Side-chain changes in a nanobody against asparagine synthase

The target was glutamine-hydrolyzing asparagine synthase from Candidatus Egerieicola pullicola, possibly a single domain of it: MRQKRPIPAKTADKKKLGFPVPVRAWLRDEQYAGVVRKAFNTPAAEQFFRTKELNAMLDQHISGKRDNWRQIWCIFMFLVWYDEYFVKR

The starting nanobody, numbered sequentially like the target, was: QVQLQESGGGLVQAGGSLRLSCAASGSISSMDPLGWYRQAPGKQRELVAVILSRYASYADSVKGRFTISRDNAKNTVYLQMDSLRPEDTAVYYCNAIPLRDLNKKYWGQGTQVTVSS

Computed backbone of the complex, before any changes:
């Protein structure tokens, strides 16, 4: 049985696909890193995650030691969504 | 496409207050980072404050004196500047990085803030 996986995009076409390569870059920007770190150190973040691990993940991405952009973004968007939907109500 | 227009700059005495506004044209969601940078003569442009949703981050030099906020219904970001010092004198720029416009940062034309001693 043939696997039903998407064919990987060509490297030259990353920006045509509109996928998260720019998110990878701006998560190293001090403007975004500061916002993400704030979100990672809230009571909501402590409720759902081990915030020491979140901060390490972010530090490793900023330094270039690891490319953690997908995990960071997924967690950050969840925390923003949680804040907008459950905290502000 | 996003256009940003700053207002609210001016001349103020040390210890005084100003409130900057930045109106965004085009679609800006609460998920898009908005921020303020400043550039004093002879210096590099530096981050002052950034907000995404209700999460805000500040440069150490302005913590406790400046407050960033946003009104999503008006598509506007504000910078309340209190306890102003002469070293806060700069052109202040509004900034947006809409997630739908990958690789793009949008800047306003700037508003001058001058703090006299």
């Amino acid at each position: 049985m043939r696997q039903k996986r998407p064919i990987p995009a060509k490297t030259a076409d990353k920006k045509k696909l509109g996928f998260p390569v720019p998110v990878r870059a701006w998560l190293r920007d001090e403007q975004y890193a500061g916002v993400v770190r704030k979100a990672f150190n809230t009571p909501a973040a402590e409720q759902f995650f081990r915030t020491k691990e979140l901060n390490a993940m972010l530090d490793q991405h900023i330094s270039g030691k690891r490319d953690n952009w997908r995990q960071i973004w997924c967690i950050f968007m969840f925390l923003v969504w949680y804040d907008e939907y459950f905290v502000k109500r | 496409q996003v256009q940003l227009q700053e207002s609210g700059g001016g001349l103020v005495q040390a210890g005084g207050s100003l409130r900057l506004s930045c109106a965004a044209s085009g679609s800006i969601s609460s998920m898009d980072p908005l921020g303020w940078y400043r550039q004093a003569p002879g210096k590099q442009r530096e981050l002052v404050a950034v907000i995404l949703s209700r999460y805000a981050s500040y440069a150490d030099s302005v913590k406790g004196r400046f407050t960033i906020s946003r009104d999503n219904a008006k598509n506007t970001v504000y910078l309340q500047m209190d306890s102003l010092r002469p070293e806060d004198t700069a052109v202040y720029y509004c900034n947006a990085i809409p997630l739908r416009d990958l690789n793009k940062k949008y800047w306003g034309q700037g508003t001058q803030v001058t703090v006299s001693s």

Every structure and outcome here was predicted by computer, and no binding was measured.

The first variant, R54G with Y55R and A56V in CDR2, was predicted to diminish binding sharply relative to the starting baseline. The nanobody's Arg54 had formed a salt bridge with target Asp83, while Tyr55 lay against target Lys38, Ala39 and Thr42. Removing both side chains may have unmoored the loop, but the variant could not be placed reliably.

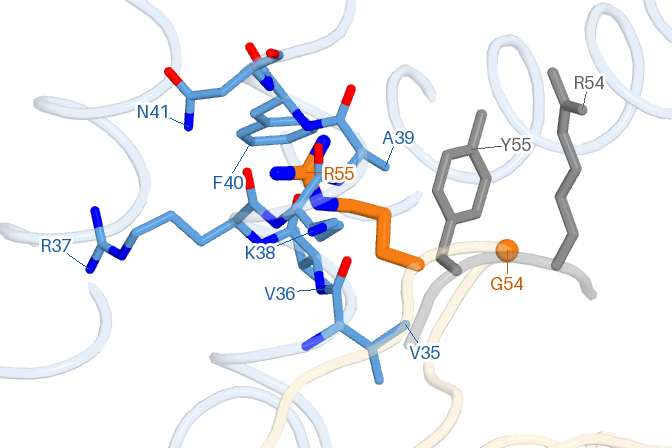
Y55R and R54G are overlaid on the earlier pose near target Lys38 and Ala39, with old side chains gray, new ones orange and target residues blue. The close-ups each come from a single predicted structure, whose polar contacts are dashed; a bond that most other predictions lack is treated as absent in the text.

Combining V50N, R54Y and A56G diminished predicted binding. The binder's Asn50 gained a hydrogen bond to target Gln31, but Tyr54 traded the salt bridge for a backbone hydrogen bond with target Lys88. The nanobody shifted, and its Met31 and Leu52 left target Val80. The new polar contacts apparently did not repay these losses.

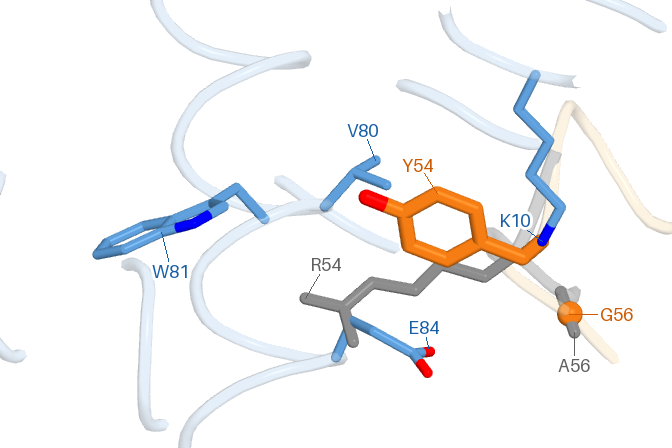
R54Y and A56G appear near target Val80, Trp81 and Glu84, with the old binder overlaid on the new pose.

V50H with L102S was also expected to diminish binding. The nanobody's His50 kept valine's contact with target Gln31, hydrogen-bonded to its backbone and reached Tyr32. In CDR3, Ser102 still met target Pro22 and added Pro20. These gains did not explain the decline.

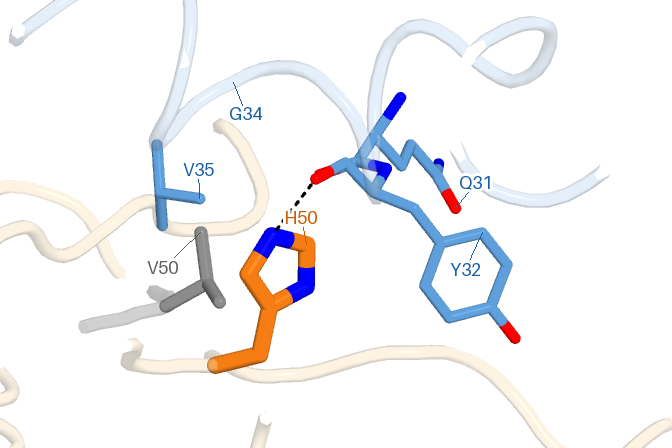
V50H is shown beside target Gln31, Tyr32 and Val35.

For L52M with L99Y, the prediction was diminished binding. The binder's Met52 kept target Phe76 but exchanged Val80 for Val35 and Trp73. In CDR3, Leu99 had rested against target Trp26 and Trp73, whereas tyrosine found no lasting partner, perhaps because its rigid ring fitted poorly beside the tryptophans.

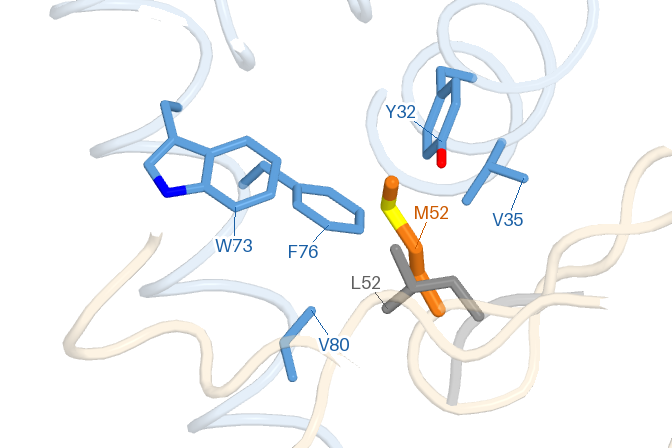
L52M is shown among target Val35, Trp73, Phe76 and Val80.

Together, G35R, L52Y and N103A were predicted to diminish binding. The nanobody's Gly35 had made no stable contact, its Leu52 had met target Phe76 and Val80, and its Asn103 had met target Pro22. Arginine and tyrosine may have crowded this hydrophobic surface, although the modelled complex was too uncertain to tell.

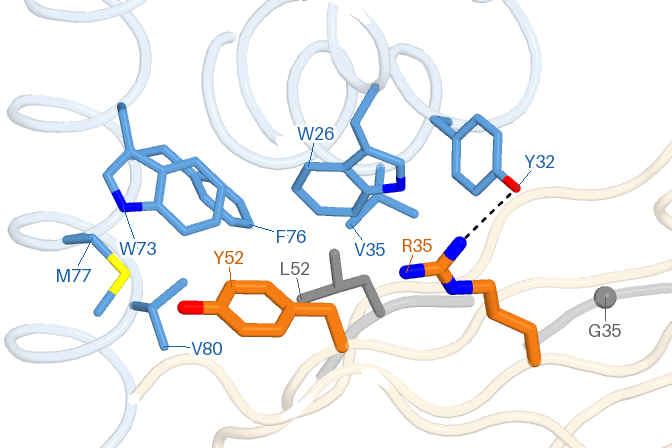
L52Y and G35R appear with target Trp26, Tyr32, Phe76 and Val80.

A variant carrying V50N, R54H and S57L greatly diminished computed binding and had no dependable placement. Histidine, being shorter and mostly neutral, was unlikely to replace arginine opposite target Asp83. Leucine may also have been too large where the binder's Ser57 had sat against the target helix at Gly34 and Val35.

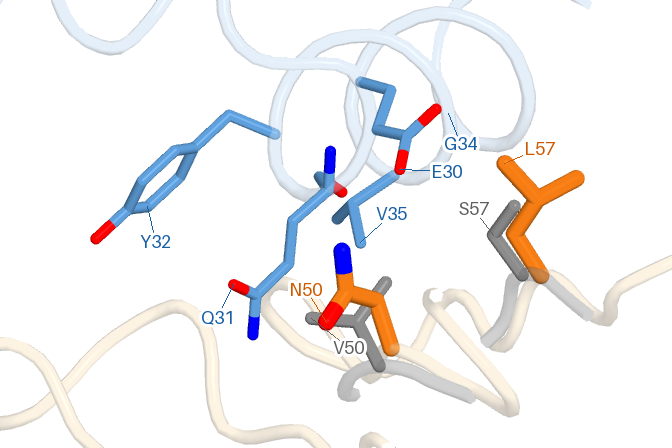
S57L and V50N are overlaid on the earlier pose near target Gln31, Gly34 and Val35.

Pairing R54S with L99R was predicted to diminish binding. Neither new residue held on to the target, so the bridge to its Asp83 and the leucine's packing against its tryptophans disappeared together. Serine was probably too short, and arginine too polar to stand in for leucine.

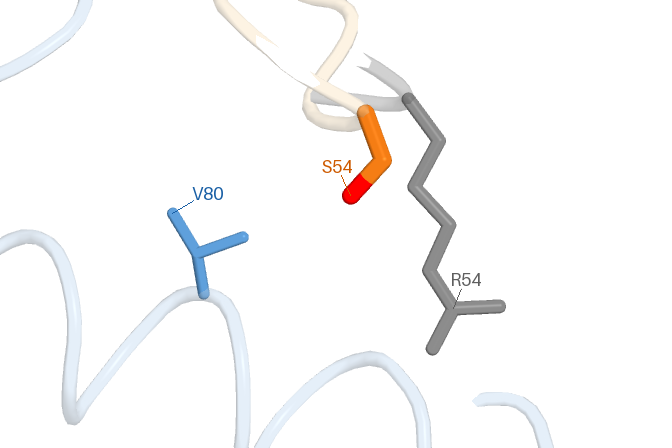
R54S appears with target Val80, with the old binder overlaid on the new pose.

With R54Y and L102K, predicted binding diminished steeply. The substitutions removed the positive charge facing target Asp83 and introduced one where leucine had covered target Pro22. Either could have hurt, and no trustworthy arrangement emerged to show the new contacts.

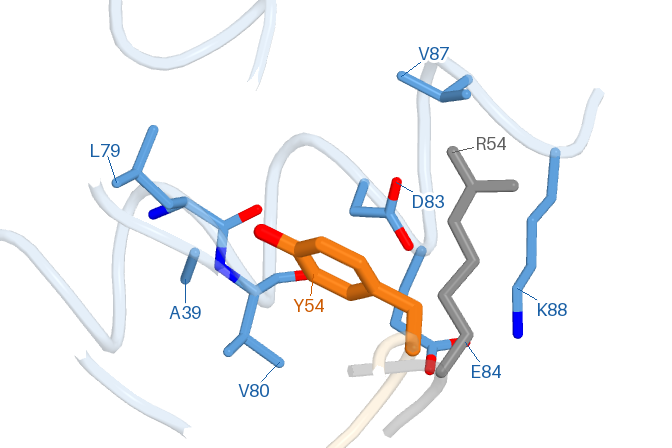
R54Y is overlaid on the earlier pose near target Asp83, Glu84 and Val87.

S30N and L99T were jointly expected to diminish binding. The binder's Ser30 had only grazed target Glu84, so asparagine gave up little. Thr99, however, lost both target tryptophans, and nanobody Ile97 parted from target Tyr32. A small polar side chain seemed a poor substitute for leucine in supporting CDR3.

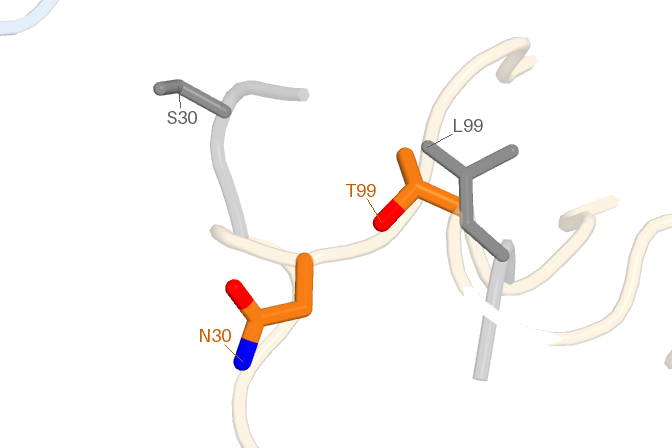
L99T and S30N are shown with the old binder overlaid on the new pose and no target residue near enough to draw.

R54N with L102V diminished modelled binding, leaving the starting design as the baseline. The binder's Val102 added target Ala25 and Trp26 to the existing Pro22 contact, but Asn54 let go of target Asp83. The nanobody moved, its Asp60 pairing with target Lys38 as its Met31 and Leu52 left target Val80. A salt bridge elsewhere apparently did not compensate.

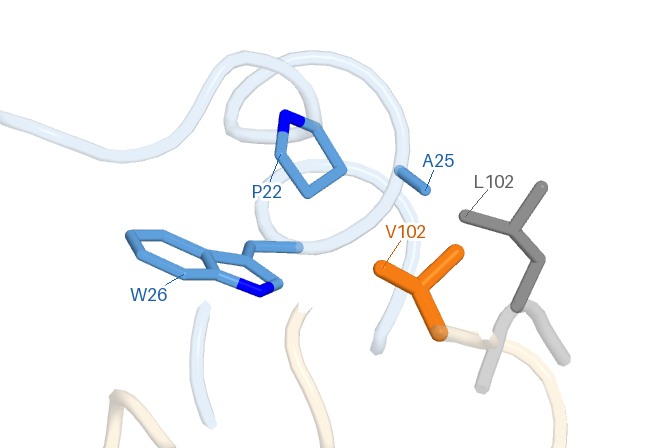
L102V appears near target Pro22, Ala25 and Trp26, with the old binder overlaid on the new pose.

L52I with L102G was predicted to boost binding greatly, and both substitutions entered the baseline. Where Leu52 had touched target Phe76 and Val80, Ile52 met Trp26, Val35 and Phe76. The binder's Met31 gained target Trp73 and Phe76, and its Ser53 picked up Val80. Gly102 gave up target Pro22 and merely brushed Pro20. Isoleucine, which branches closer to the backbone, may have suited the hydrophobic patch, or glycine may have let CDR3 settle, but neither was tested alone.

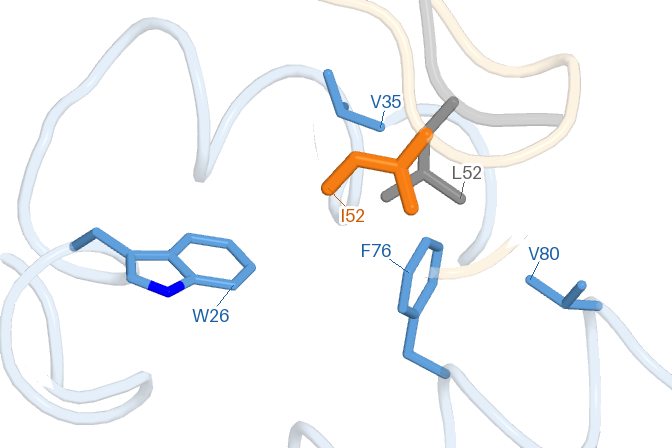
L52I is shown among target Trp26, Val35, Phe76 and Val80.

Against this new baseline, P33F, Y55F and L99V left predicted binding essentially unchanged and were not kept. The binder's Phe33 retained proline's contacts and added target Trp73 and Phe76, both of which nanobody Met31 lost. Phe55 stayed against target Lys38 and Ala39, while Val99 kept target Trp73 and swapped Trp26 for Met77. Hydrophobic packing seemed to have been redistributed without net benefit.

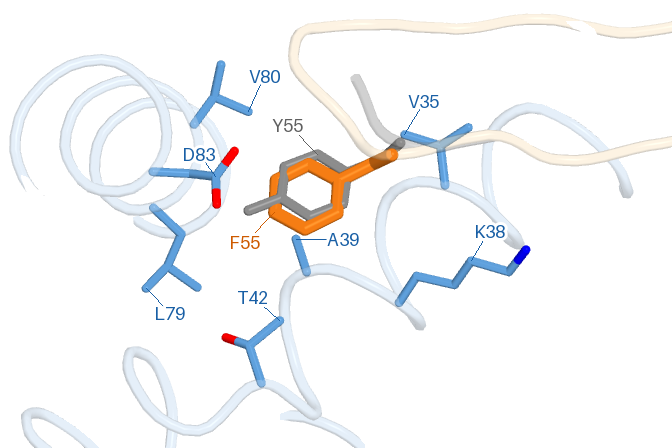
Y55F is shown beside target Lys38, Ala39, Thr42 and Asp83.

Introducing M31F and N103G diminished predicted binding. In CDR1, Phe31 kept target Met77 and Val80 but lacked methionine's contacts with Trp73 and Phe76. In CDR3, Asn103 had lain against target Val21 and Pro22, a loop that glycine hardly reached. Thinner packing at either site could have been responsible.

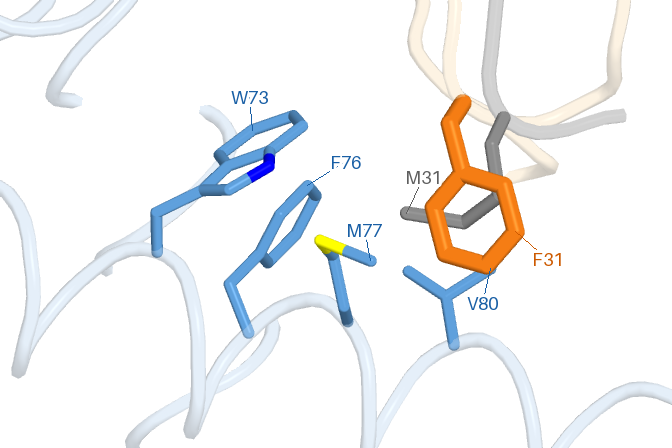
M31F is shown with target Trp73, Phe76, Met77 and Val80.

A59S plus G102F was expected to diminish binding severely. Ser59, like alanine, only skimmed target Gln31. Phe102 engaged target Pro22 and Val23, but the nanobody shifted and its Met31 lost target Trp73, Phe76 and Met77. A bulky ring at the edge of the interface may have pried the center apart.

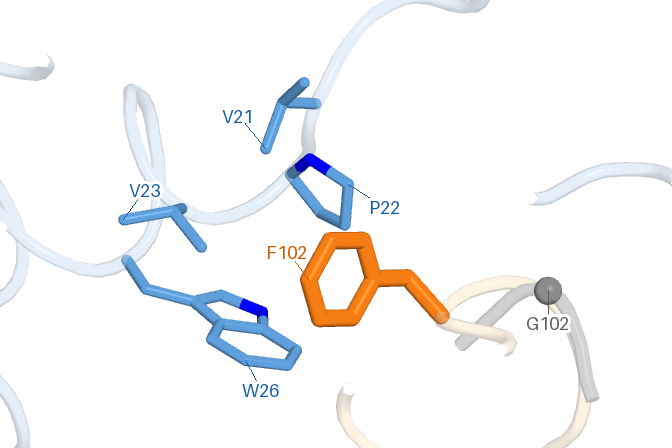
G102F appears near target Pro22 and Val23, with the old binder overlaid on the new pose.

With P33G, Y55H and L99I, computed binding diminished sharply. Gly33 lost proline's contacts with target Trp26 and Tyr32, and His55 retained only target Ala39 of tyrosine's partners. The binder's Arg54 also stopped packing against target Asp83 and approached the similarly charged Arg89. Ile99 made the same contacts as Val99 had in the neutral variant, which suggested that the other substitutions mattered more.

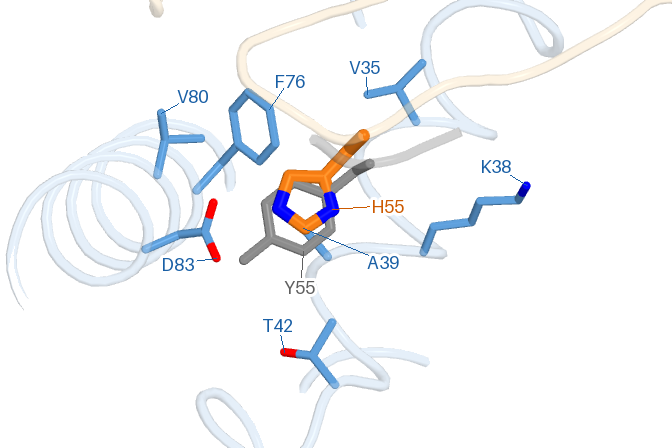
Y55H is shown with target Lys38, Ala39, Phe76 and Val80.

The combination of M31F, S53G and P98L was predicted to boost binding and became the baseline. Phe31 again touched only target Met77 and Val80, Gly53 loosened serine's contact with Val80, and Leu98, like proline, had no steady partner. The gains lay elsewhere: binder Arg54 hydrogen-bonded to the backbone of target Asp83 and Val87, and binder Val50 reached target Val35. Glycine may have freed CDR2 to position the neighboring arginine, though no substitution was isolated and M31F had also appeared in a losing variant.

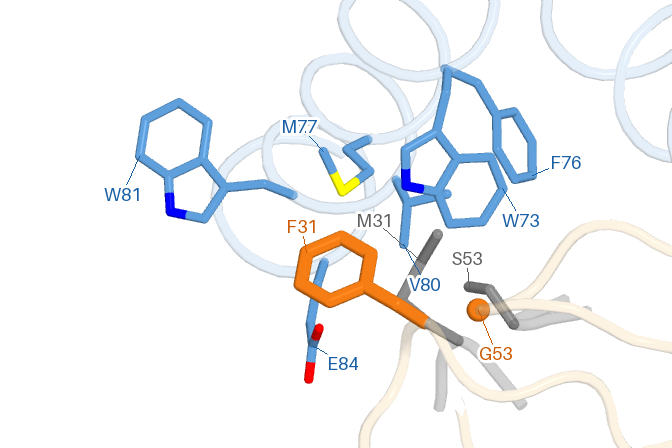
M31F and S53G appear near target Met77, Val80 and Glu84.

The best design overall carried M31F, L52I, S53G, P98L and L102G, which together were predicted to boost binding greatly over the start: QVQLQESGGGLVQAGGSLRLSCAASGSISSFDPLGWYRQAPGKQRELVAVIIGRYASYADSVKGRFTISRDNAKNTVYLQMDSLRPEDTAVYYCNAILLRDGNKKYWGQGTQVTVSS

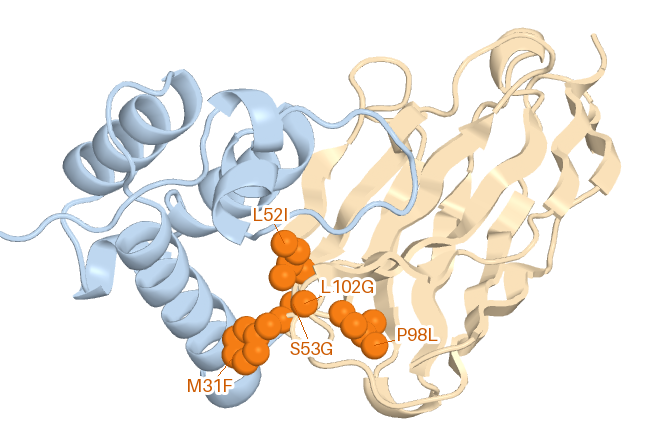
The whole final complex is shown with the target pale blue, the binder pale orange and side chains that differ from the start as orange spheres.

The predictions favored a binder that covered the target's hydrophobic helical surface with well-fitted nonpolar side chains: Ile52 against target Trp26, Val35 and Phe76, methionine or phenylalanine at 31 against Met77 and Val80, proline or phenylalanine at 33 against Trp26 and Tyr32, and an aliphatic residue at 99 against Trp73. Around that center, they favored Arg54 paired with target Asp83, tyrosine or phenylalanine at 55 beside target Lys38 and Ala39, compact Val50 and Ser57 along the target's Gln31 helix, Asn103 by target Val21, and glycine at 102.

They disfavored variants that replaced the binder's Arg54, put a polar or charged side chain at 99, stripped position 33 to glycine or placed a large ring at 102. Because substitutions always came in groups, these preferences remained inferences, but new contacts at the rim generally failed to make up for lost central packing or a broken salt bridge.